# Antibody Fv design against a ChrR-like cupin

The target was the ChrR-like cupin domain-containing protein from an Opitutales bacterium.

Target sequence (residues cited without a prefix): MKILHKDESTGVVTVLRKFAAGSIIPAHTHPLANEWAYVLSGEWEESEKVYTQGTLFHAPKGERHGPHKANTEVISLTHFDGPLTVE

Starting Fv (heavy chain H: and light chain L:, each numbered sequentially): VH: EVQLVESGGGLVKPGGSLRLSCAASGFDIEDYTMHWVRQAPGKGLEWVSSIGYLYGNTYYADSVKGRFTISRDNSGNSLFLQMNSLRVEDTAVYYCARGLPNFMGDDDDEDFNNWGQGTLVTVSS VL: QSVLTQTPSASGTPGQRVTISCSGSRSNIADTNVYWFQQFPGAAPQLLIYRDNQRPSGVPARFSGSKSDTSASLAISGLRSEDEAHYYCAALGDNPNIIVFGGGTKVTVL

This is the structural model for those sequences.
Amino acid sequence: MKILHKDESTGVVTVLRKFAAGSIIPAHTHPLANEWAYVLSGEWEESEKVYTQGTLFHAPKGERHGPHKANTEVISLTHFDGPLTVE
Amino acid sequence: EVQLVESGGGLVKPGGSLRLSCAASGFDIEDYTMHWVRQAPGKGLEWVSSIGYLYGNTYYADSVKGRFTISRDNSGNSLFLQMNSLRVEDTAVYYCARGLPNFMGDDDDEDFNNWGQGTLVTVSS
Amino acid sequence: QSVLTQTPSASGTPGQRVTISCSGSRSNIADTNVYWFQQFPGAAPQLLIYRDNQRPSGVPARFSGSKSDTSASLAISGLRSEDEAHYYCAALGDNPNIIVFGGGTKVTVL
């Protein structure tokens, strides 16, 4: 991954992420941050829904989401509006 | 170079207390889930406790809940396990381990690749 | 609590392929990451496989991981005498801050 912007005082961060084909991100919550992820390339699957290039995914603060599967290599642009913690 | 070094093990009587320390170097412990894992003599690995990223919550195995407290000192880059009301069945080697990074699923980190050498806790009358 | 079950032992001759199984639930195996650890007597566990099938730097390609909905496997191809050790599977628990270990498999090289 590559951090594009980070505010240390708030924990706000924008990152360019890369997921290997076959990767699974387990189901989880972000108690302190909303997440927006824009798919730049590849095929990202959640609950039999497939997100491809041009999709914007939104995970509200505290709402459980995932598991996510990279059916191919996935590149995303992701923004968290607060410090990333995972439960 | 990532390193984890446990200390604070020893011999203690049932009902006693010990405080384990894990000194971390080569990374910031606040950026990872940190774990205590134990292994009784001749037995398998047993997860004991973990603490999440930065503002993270603490988690405990049922067998230690209410008796053990995990904590960390981010400025000292150290993880701790306060063990109270110790029992004979708590006898084990205690390892600290670095778990998941902040950004789960990224290719940059190898989850659970870093373990300390372990510190022996013996609970015996 | 989730339970991961391993066969307690496996054996092979040098050059053979040994497969170790780990059974659990879909919520652990299919829906989280599976890990495999190697442990020699008197030493800390060492990661062999993370995120189901990834090898950390320095782990030979003869170690490989795979999984299905409720089970995971570690394969050791080209078995060597130095592979005699205990092997533990693990998977994440009810949330990613919790890890669950299998009971371990002793691999014997004949």

All structures and binding outcomes here were computed predictions, with no experiment behind them.

## The light-chain loops and CDR-H3

Round 1 examined L:N95T+L:N97G for binding, and the predicted result was a large loss relative to the running best, then the starting design. In CDR-L3, L:Asn95 had rested against Glu87, and L:Asn97 had hydrogen-bonded to the Val86 backbone. The variant could not be placed reliably on the target. Glycine has no side chain to offer such a bond, a plausible cost, but neither mutation was tested alone.

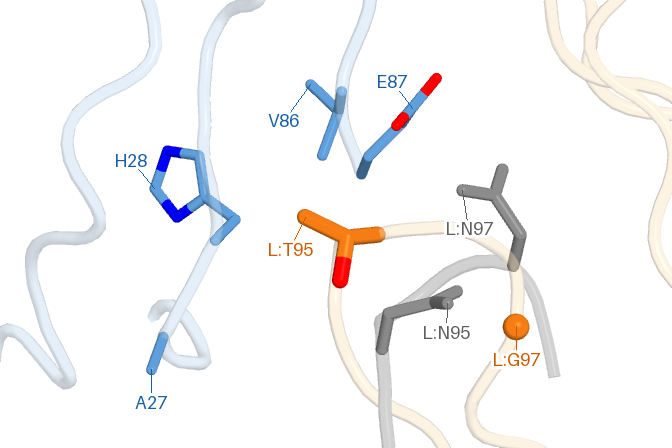
L:N95T+L:N97G laid onto the earlier pose near Ala27, His28, Val86 and Glu87, with old side chains gray, new ones orange and target residues blue. Here and below, any dashes link polar atoms that lie close in one sampled model; only those that persist from model to model count as bonds in the text.

In round 2, the modelled complex bearing H:D108Y+L:A30V+L:D94S was likely far looser than with the running best. H:Asp108 had hydrogen-bonded to the Met1 backbone, L:Ala30 had grazed Ile24, and the L:Asp94 backbone had bonded to Arg64. No dependable pose emerged, so the effect of removing two acids could not be separated from that of adding bulk.

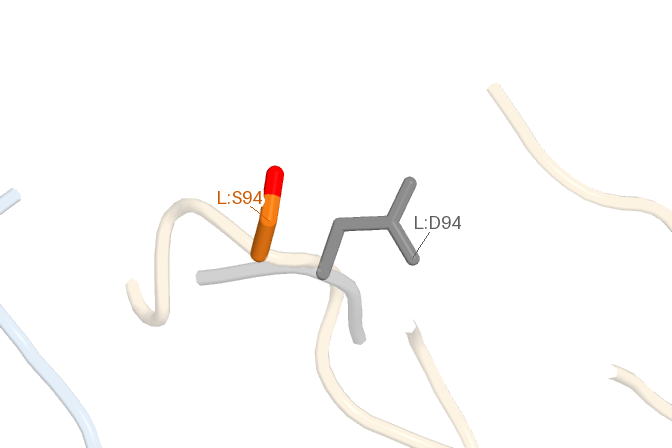
L:D94S, with no target residue close enough to draw.

Round 3 evaluated H:N102M+L:N33F. This binder was predicted to bind far more weakly than the running best. H:Asn102 had lightly touched Leu84 and Val86, as L:Asn33 had Ile24 and Pro26. Although those neighbours are nonpolar, the larger hydrophobic replacements left the binding mode uncertain, perhaps because one or both lacked room.

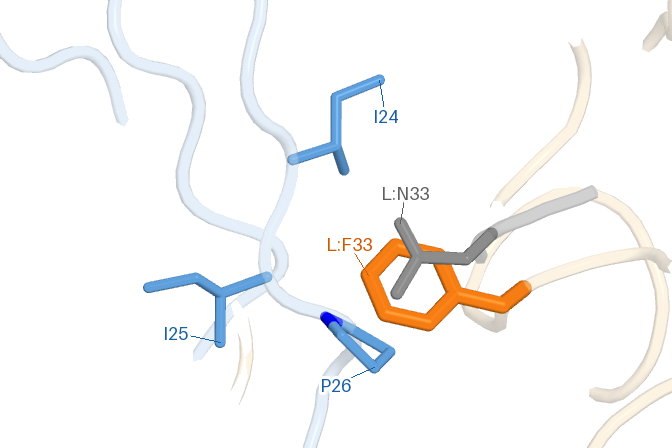
L:N33F beside Ile24, Ile25 and Pro26.

The round 4 variant, H:G105D+L:D31E, probably bound less strongly, according to the prediction. H:Gly105 had skimmed Lys18, Phe19, Ser23 and Ile25, while L:Asp31 had leaned on Pro67. Replacing glycine adds bulk and restricts the backbone, which may have disturbed CDR-H3, but there was no trustworthy pose to confirm this or to clear the longer light-chain acid.

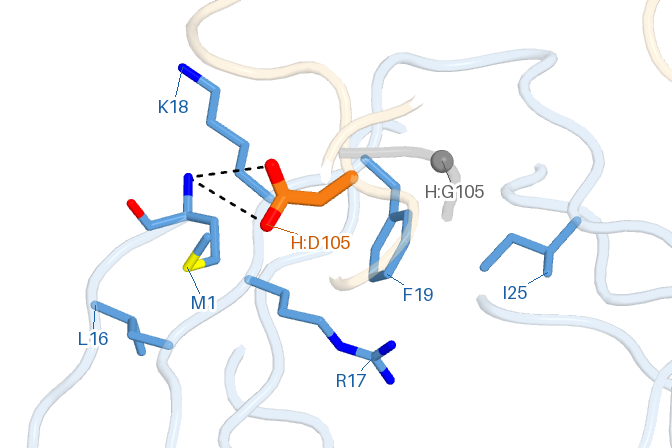
H:G105D among Met1, Arg17, Lys18, Phe19 and Ile25.

In round 5, variant H:L54Y+H:F103V+H:D107Q behaved in the model as a severely compromised binder. H:Phe103 had nestled among Met1, Val13, Val15, Arg17, Phe80 and Leu84. H:Asp107 had only brushed Lys18, Phe19 and Ala20, and H:Leu54 had no regular partner. The variant's placement was unresolved. Valine would be expected to fill the largely hydrophobic site poorly, though the other mutations could also have contributed.

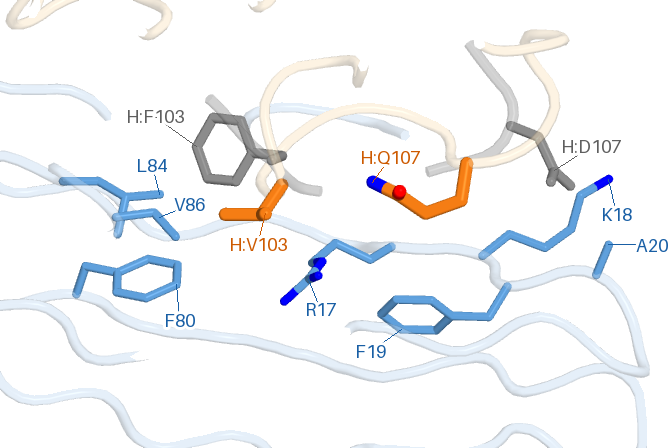
H:F103V+H:D107Q with Arg17, Lys18, Phe19, Phe80 and Leu84.

In round 6, H:D107S alone rendered the binder far less potent in predicted binding. No convincing complex formed, which the aspartate's faint contacts did not explain. Its charge may have complemented Lys18, or it may have helped shape the loop. Either role would also fit round 5, where neutral glutamine took this position.

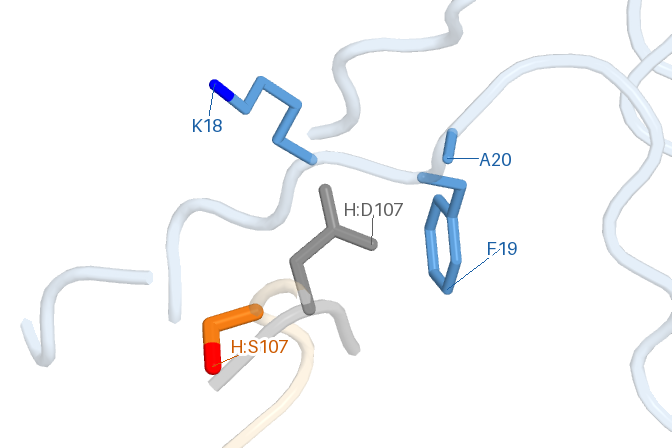
H:D107S next to Lys18, Phe19 and Ala20.

## CDR-H2 and the neighbouring CDR3 loops

Round 7 examined binding for H:G56D, and the computed result was a gain over the running best. Neither glycine nor aspartate held a lasting target contact, but the binder shifted. Adjacent H:Tyr55 gained packing against Gly11 and Leu84 and a hydrogen bond to the Gly11 backbone, while leaving Leu32. H:Tyr53 left Val86, and H:Asn57 lost its bond to Glu87. The benefit was presumably indirect, through the conformation of CDR-H2. The mutation was carried forward.

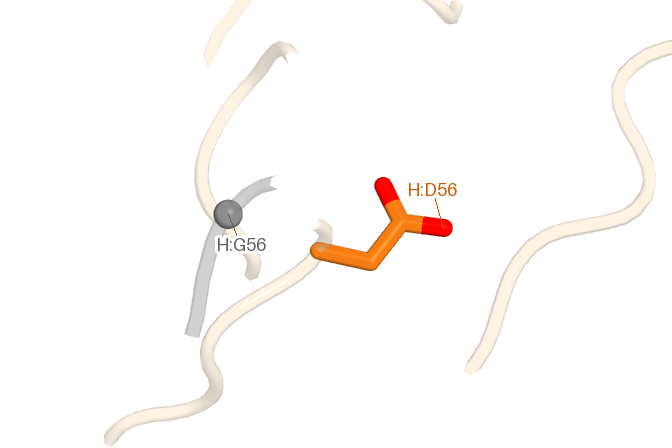
H:G56D with the old binder laid onto the new pose and no target residue near enough to draw.

In round 8, the predicted complex bearing H:L54F+L:P96V was likely looser than with the running best. The pose moved again. H:Leu54 had touched Lys6, whereas phenylalanine reached the hydrophobic Met1, Ile3, Val13 and Leu84. L:Pro96 had lain against Pro26, His28 and Val86, of which valine kept only Pro26. Losing the proline's fit may have outweighed any benefit from the aromatic ring. Neither mutation was kept from this round.

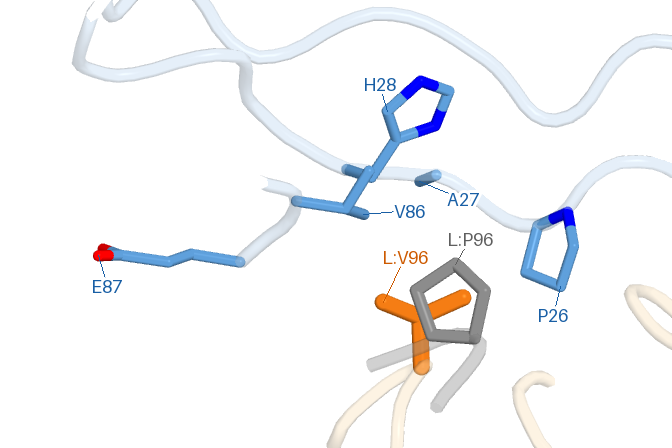
L:P96V with Pro26, Ala27, His28, Val86 and Glu87.

Round 9 evaluated H:L54F+H:P101V+L:I98T. This binder was predicted to bind more strongly than the running best, and replaced it. Position H:54 exchanged Lys6 for Met1 and Ile3, suitable partners for a nonpolar ring. The other two positions had no consistent target contact before or after. Elsewhere, H:Asn57 bonded to the Leu84 backbone and the H:Phe103 backbone to Arg17, while H:Tyr59 lost a bond to the Val86 backbone. No single mutation could be credited.

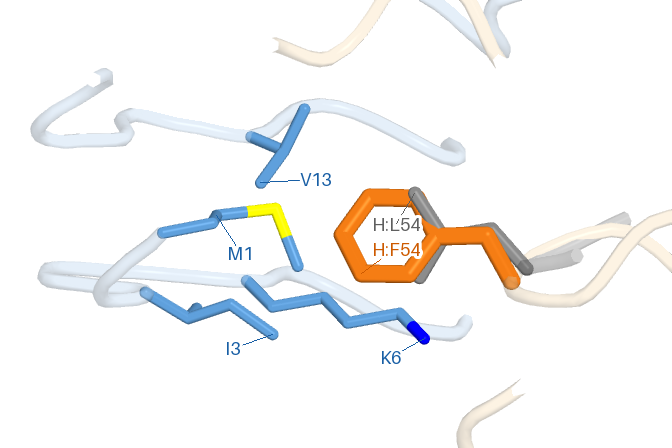
H:L54F near Met1, Ile3, Lys6 and Val13.

The round 10 variant, H:F54S+H:Y55L+L:P96S, probably bound far less strongly, as modelled. H:Ser54 kept Ile3 but lost Met1. H:Leu55 touched Met1, Val13 and Leu84, giving up the tyrosine's bond to Gly11 and its contact with Pro83. L:Ser96 kept Pro26 and bonded to the Ala27 backbone, but lost Glu87. The new contacts apparently did not compensate for removing three rings.

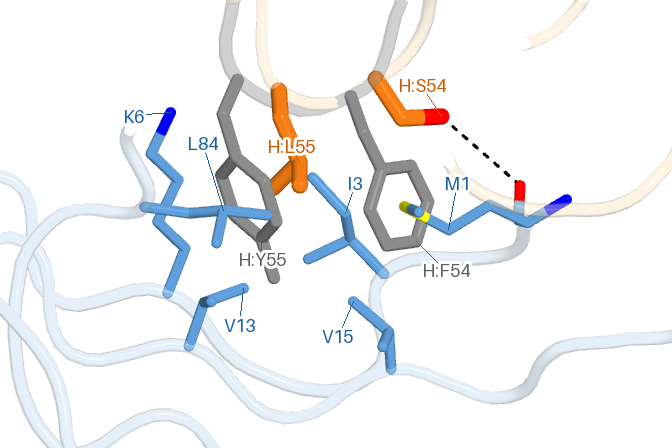
H:F54S+H:Y55L near Met1, Ile3, Val13 and Leu84, with the old binder laid onto the new pose.

In round 11, variant H:T58I+H:F112K behaved in the prediction as an improved binder, and both mutations were kept. Neither position engaged the target steadily in either form. In CDR-H3, however, H:Met104 gained contact with Val86, and H:Asp106 settled against Arg17 in a salt bridge. In CDR-H2, H:Tyr55 and H:Asn57 lost their bonds to the target backbone. One or both mutations may have adjusted how the loops sat, favoring the CDR-H3 contacts.

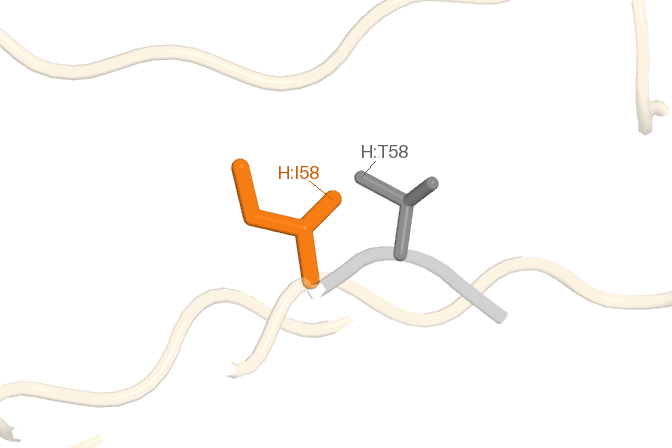
H:T58I, with no target residue within drawing distance.

## Contacts around the target's Met1, Arg17 and Pro26

In round 12, H:D106E rendered the binder neither clearly more nor less potent in predicted binding. Aspartate had contacted Met1, Arg17 and Phe19. The longer glutamate kept the charge but held none of these contacts, including the salt bridge. Gains elsewhere may have compensated: H:Tyr53 met Met1, H:Phe54 met Leu84, and H:Tyr59 bonded to the Val86 backbone. Aspartate stayed.

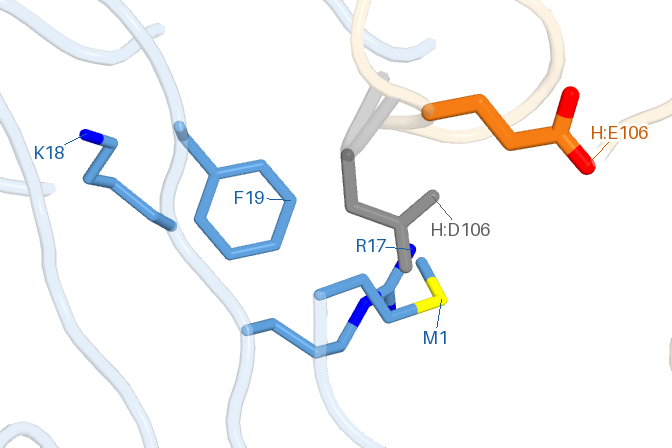
H:D106E beside Met1, Arg17, Lys18 and Phe19.

Round 13 examined binding for H:Y53E+L:N33Q+L:N95D, and the predicted result was a large loss relative to the running best. By then, L:Asn33 lay along Ser23 and Ile24 and hydrogen-bonded to the backbones of Gly22 and Ile24. H:Tyr53 had no stable contact, and L:Asn95 just reached Glu87. The variant found no well-defined position. Glutamine's extra length may have spoiled the backbone bonds, and an aspartate near Glu87 may have been repelled.

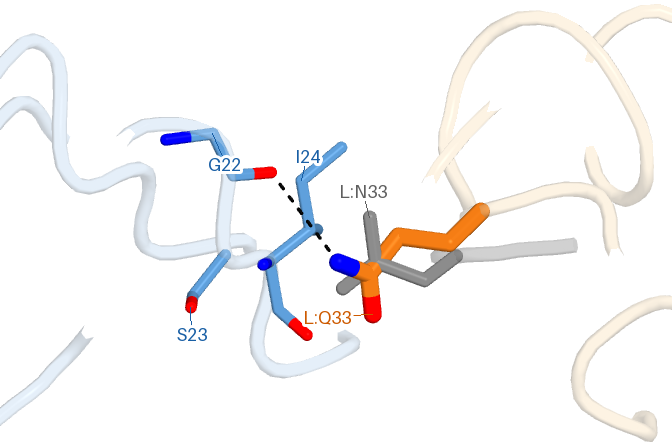
L:N33Q alongside Gly22, Ser23 and Ile24.

In round 14, the modelled complex bearing the reversion H:F54L was likely no different in strength from the running best. Leucine covered Met1 and Ile3 as phenylalanine had, and H:Tyr55 picked up Val13. Aromaticity therefore seemed unnecessary in this background, hinting that the round 9 gain owed something to the accompanying mutations. Phenylalanine was retained.

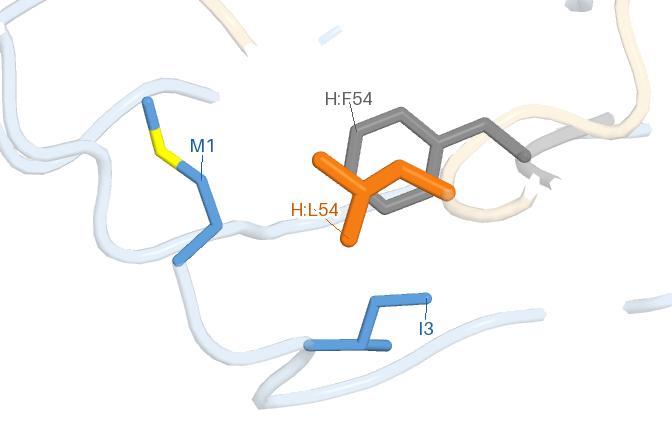
H:F54L with Met1 and Ile3.

Round 15 evaluated L:P96H. This binder was predicted to bind far more weakly than the running best. Proline had fitted against Pro26, His28 and Glu87. Histidine kept Pro26 and added packing and a backbone hydrogen bond at Ala27, but lost His28 and Glu87, and neighbouring L:Asn97 lost its bond to Val86. Proline's compact, rigid ring probably both suited this surface and positioned CDR-L3, consistent with the losses in the valine and serine variants.

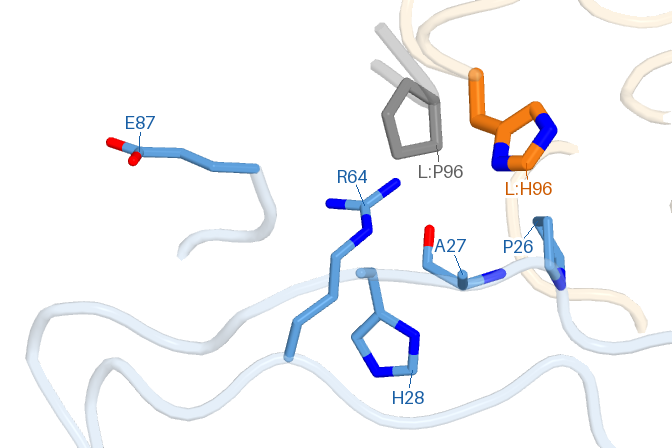
L:P96H among Pro26, Ala27, His28, Arg64 and Glu87.

The round 16 variant, H:Y55N+L:P96D, probably bound far less strongly, by the prediction. H:Tyr55 had made only glancing contact with Lys6 and Leu84, while L:Pro96 had sat against Pro26, His28 and Glu87. No credible pose was obtained. Removing the proline and placing an acid near Glu87 seemed the likelier cause, although H:Y55N was not tested separately.

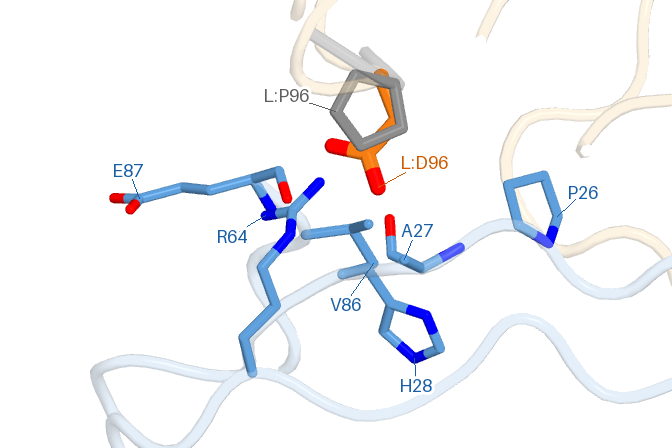
L:P96D near Pro26, His28, Arg64, Val86 and Glu87.

## The whole interface

The overall best was the round 11 design, carrying H:L54F+H:G56D+H:T58I+H:P101V+H:F112K+L:I98T. It was predicted to bind far better than the start, with a confidently modelled interface.

Final Fv: VH: EVQLVESGGGLVKPGGSLRLSCAASGFDIEDYTMHWVRQAPGKGLEWVSSIGYFYDNIYYADSVKGRFTISRDNSGNSLFLQMNSLRVEDTAVYYCARGLVNFMGDDDDEDKNNWGQGTLVTVSS VL: QSVLTQTPSASGTPGQRVTISCSGSRSNIADTNVYWFQQFPGAAPQLLIYRDNQRPSGVPARFSGSKSDTSASLAISGLRSEDEAHYYCAALGDNPNTIVFGGGTKVTVL

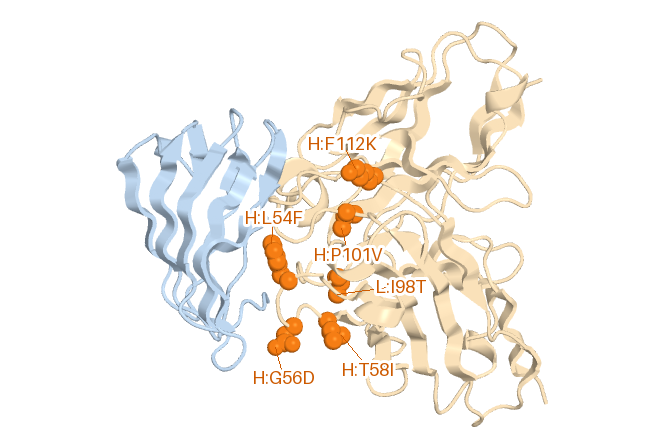
The final complex, with the target pale blue, the binder pale orange and side chains that differ from the start as orange spheres.

On the light chain, the predictions favored proline at L:96 against Pro26, His28 and Glu87, with L:Leu92 also covering Pro26. Short amides appeared to suit the target's backbone, L:Asn33 at Gly22 and Ile24 and L:Asn97 at Val86, although both were changed only in combinations. L:Asp31 paired with Lys69, and L:Arg51, never mutated, lay along Ala20, Gly22 and Ser23 and bonded to the Ala21 backbone.

On the heavy chain, they favored a hydrophobic residue at H:54 over Met1 and Ile3, with leucine or phenylalanine serving about equally. The unmutated H:Met104 covered Leu84 and Val86. Either acid was accepted at H:106, though only aspartate bridged to Arg17, and aspartate was preferred to the alternatives tried at H:56 and H:107. Every predicted gain included mutations without steady target contact, suggesting that residues supporting the loops were worth varying.

The predictions argued most clearly against replacing L:Pro96 or neutralizing H:Asp107. With less certainty, they also argued against shrinking H:Phe103, enlarging L:Asn33, removing the L:Asn97 side chain or adding acids near Glu87.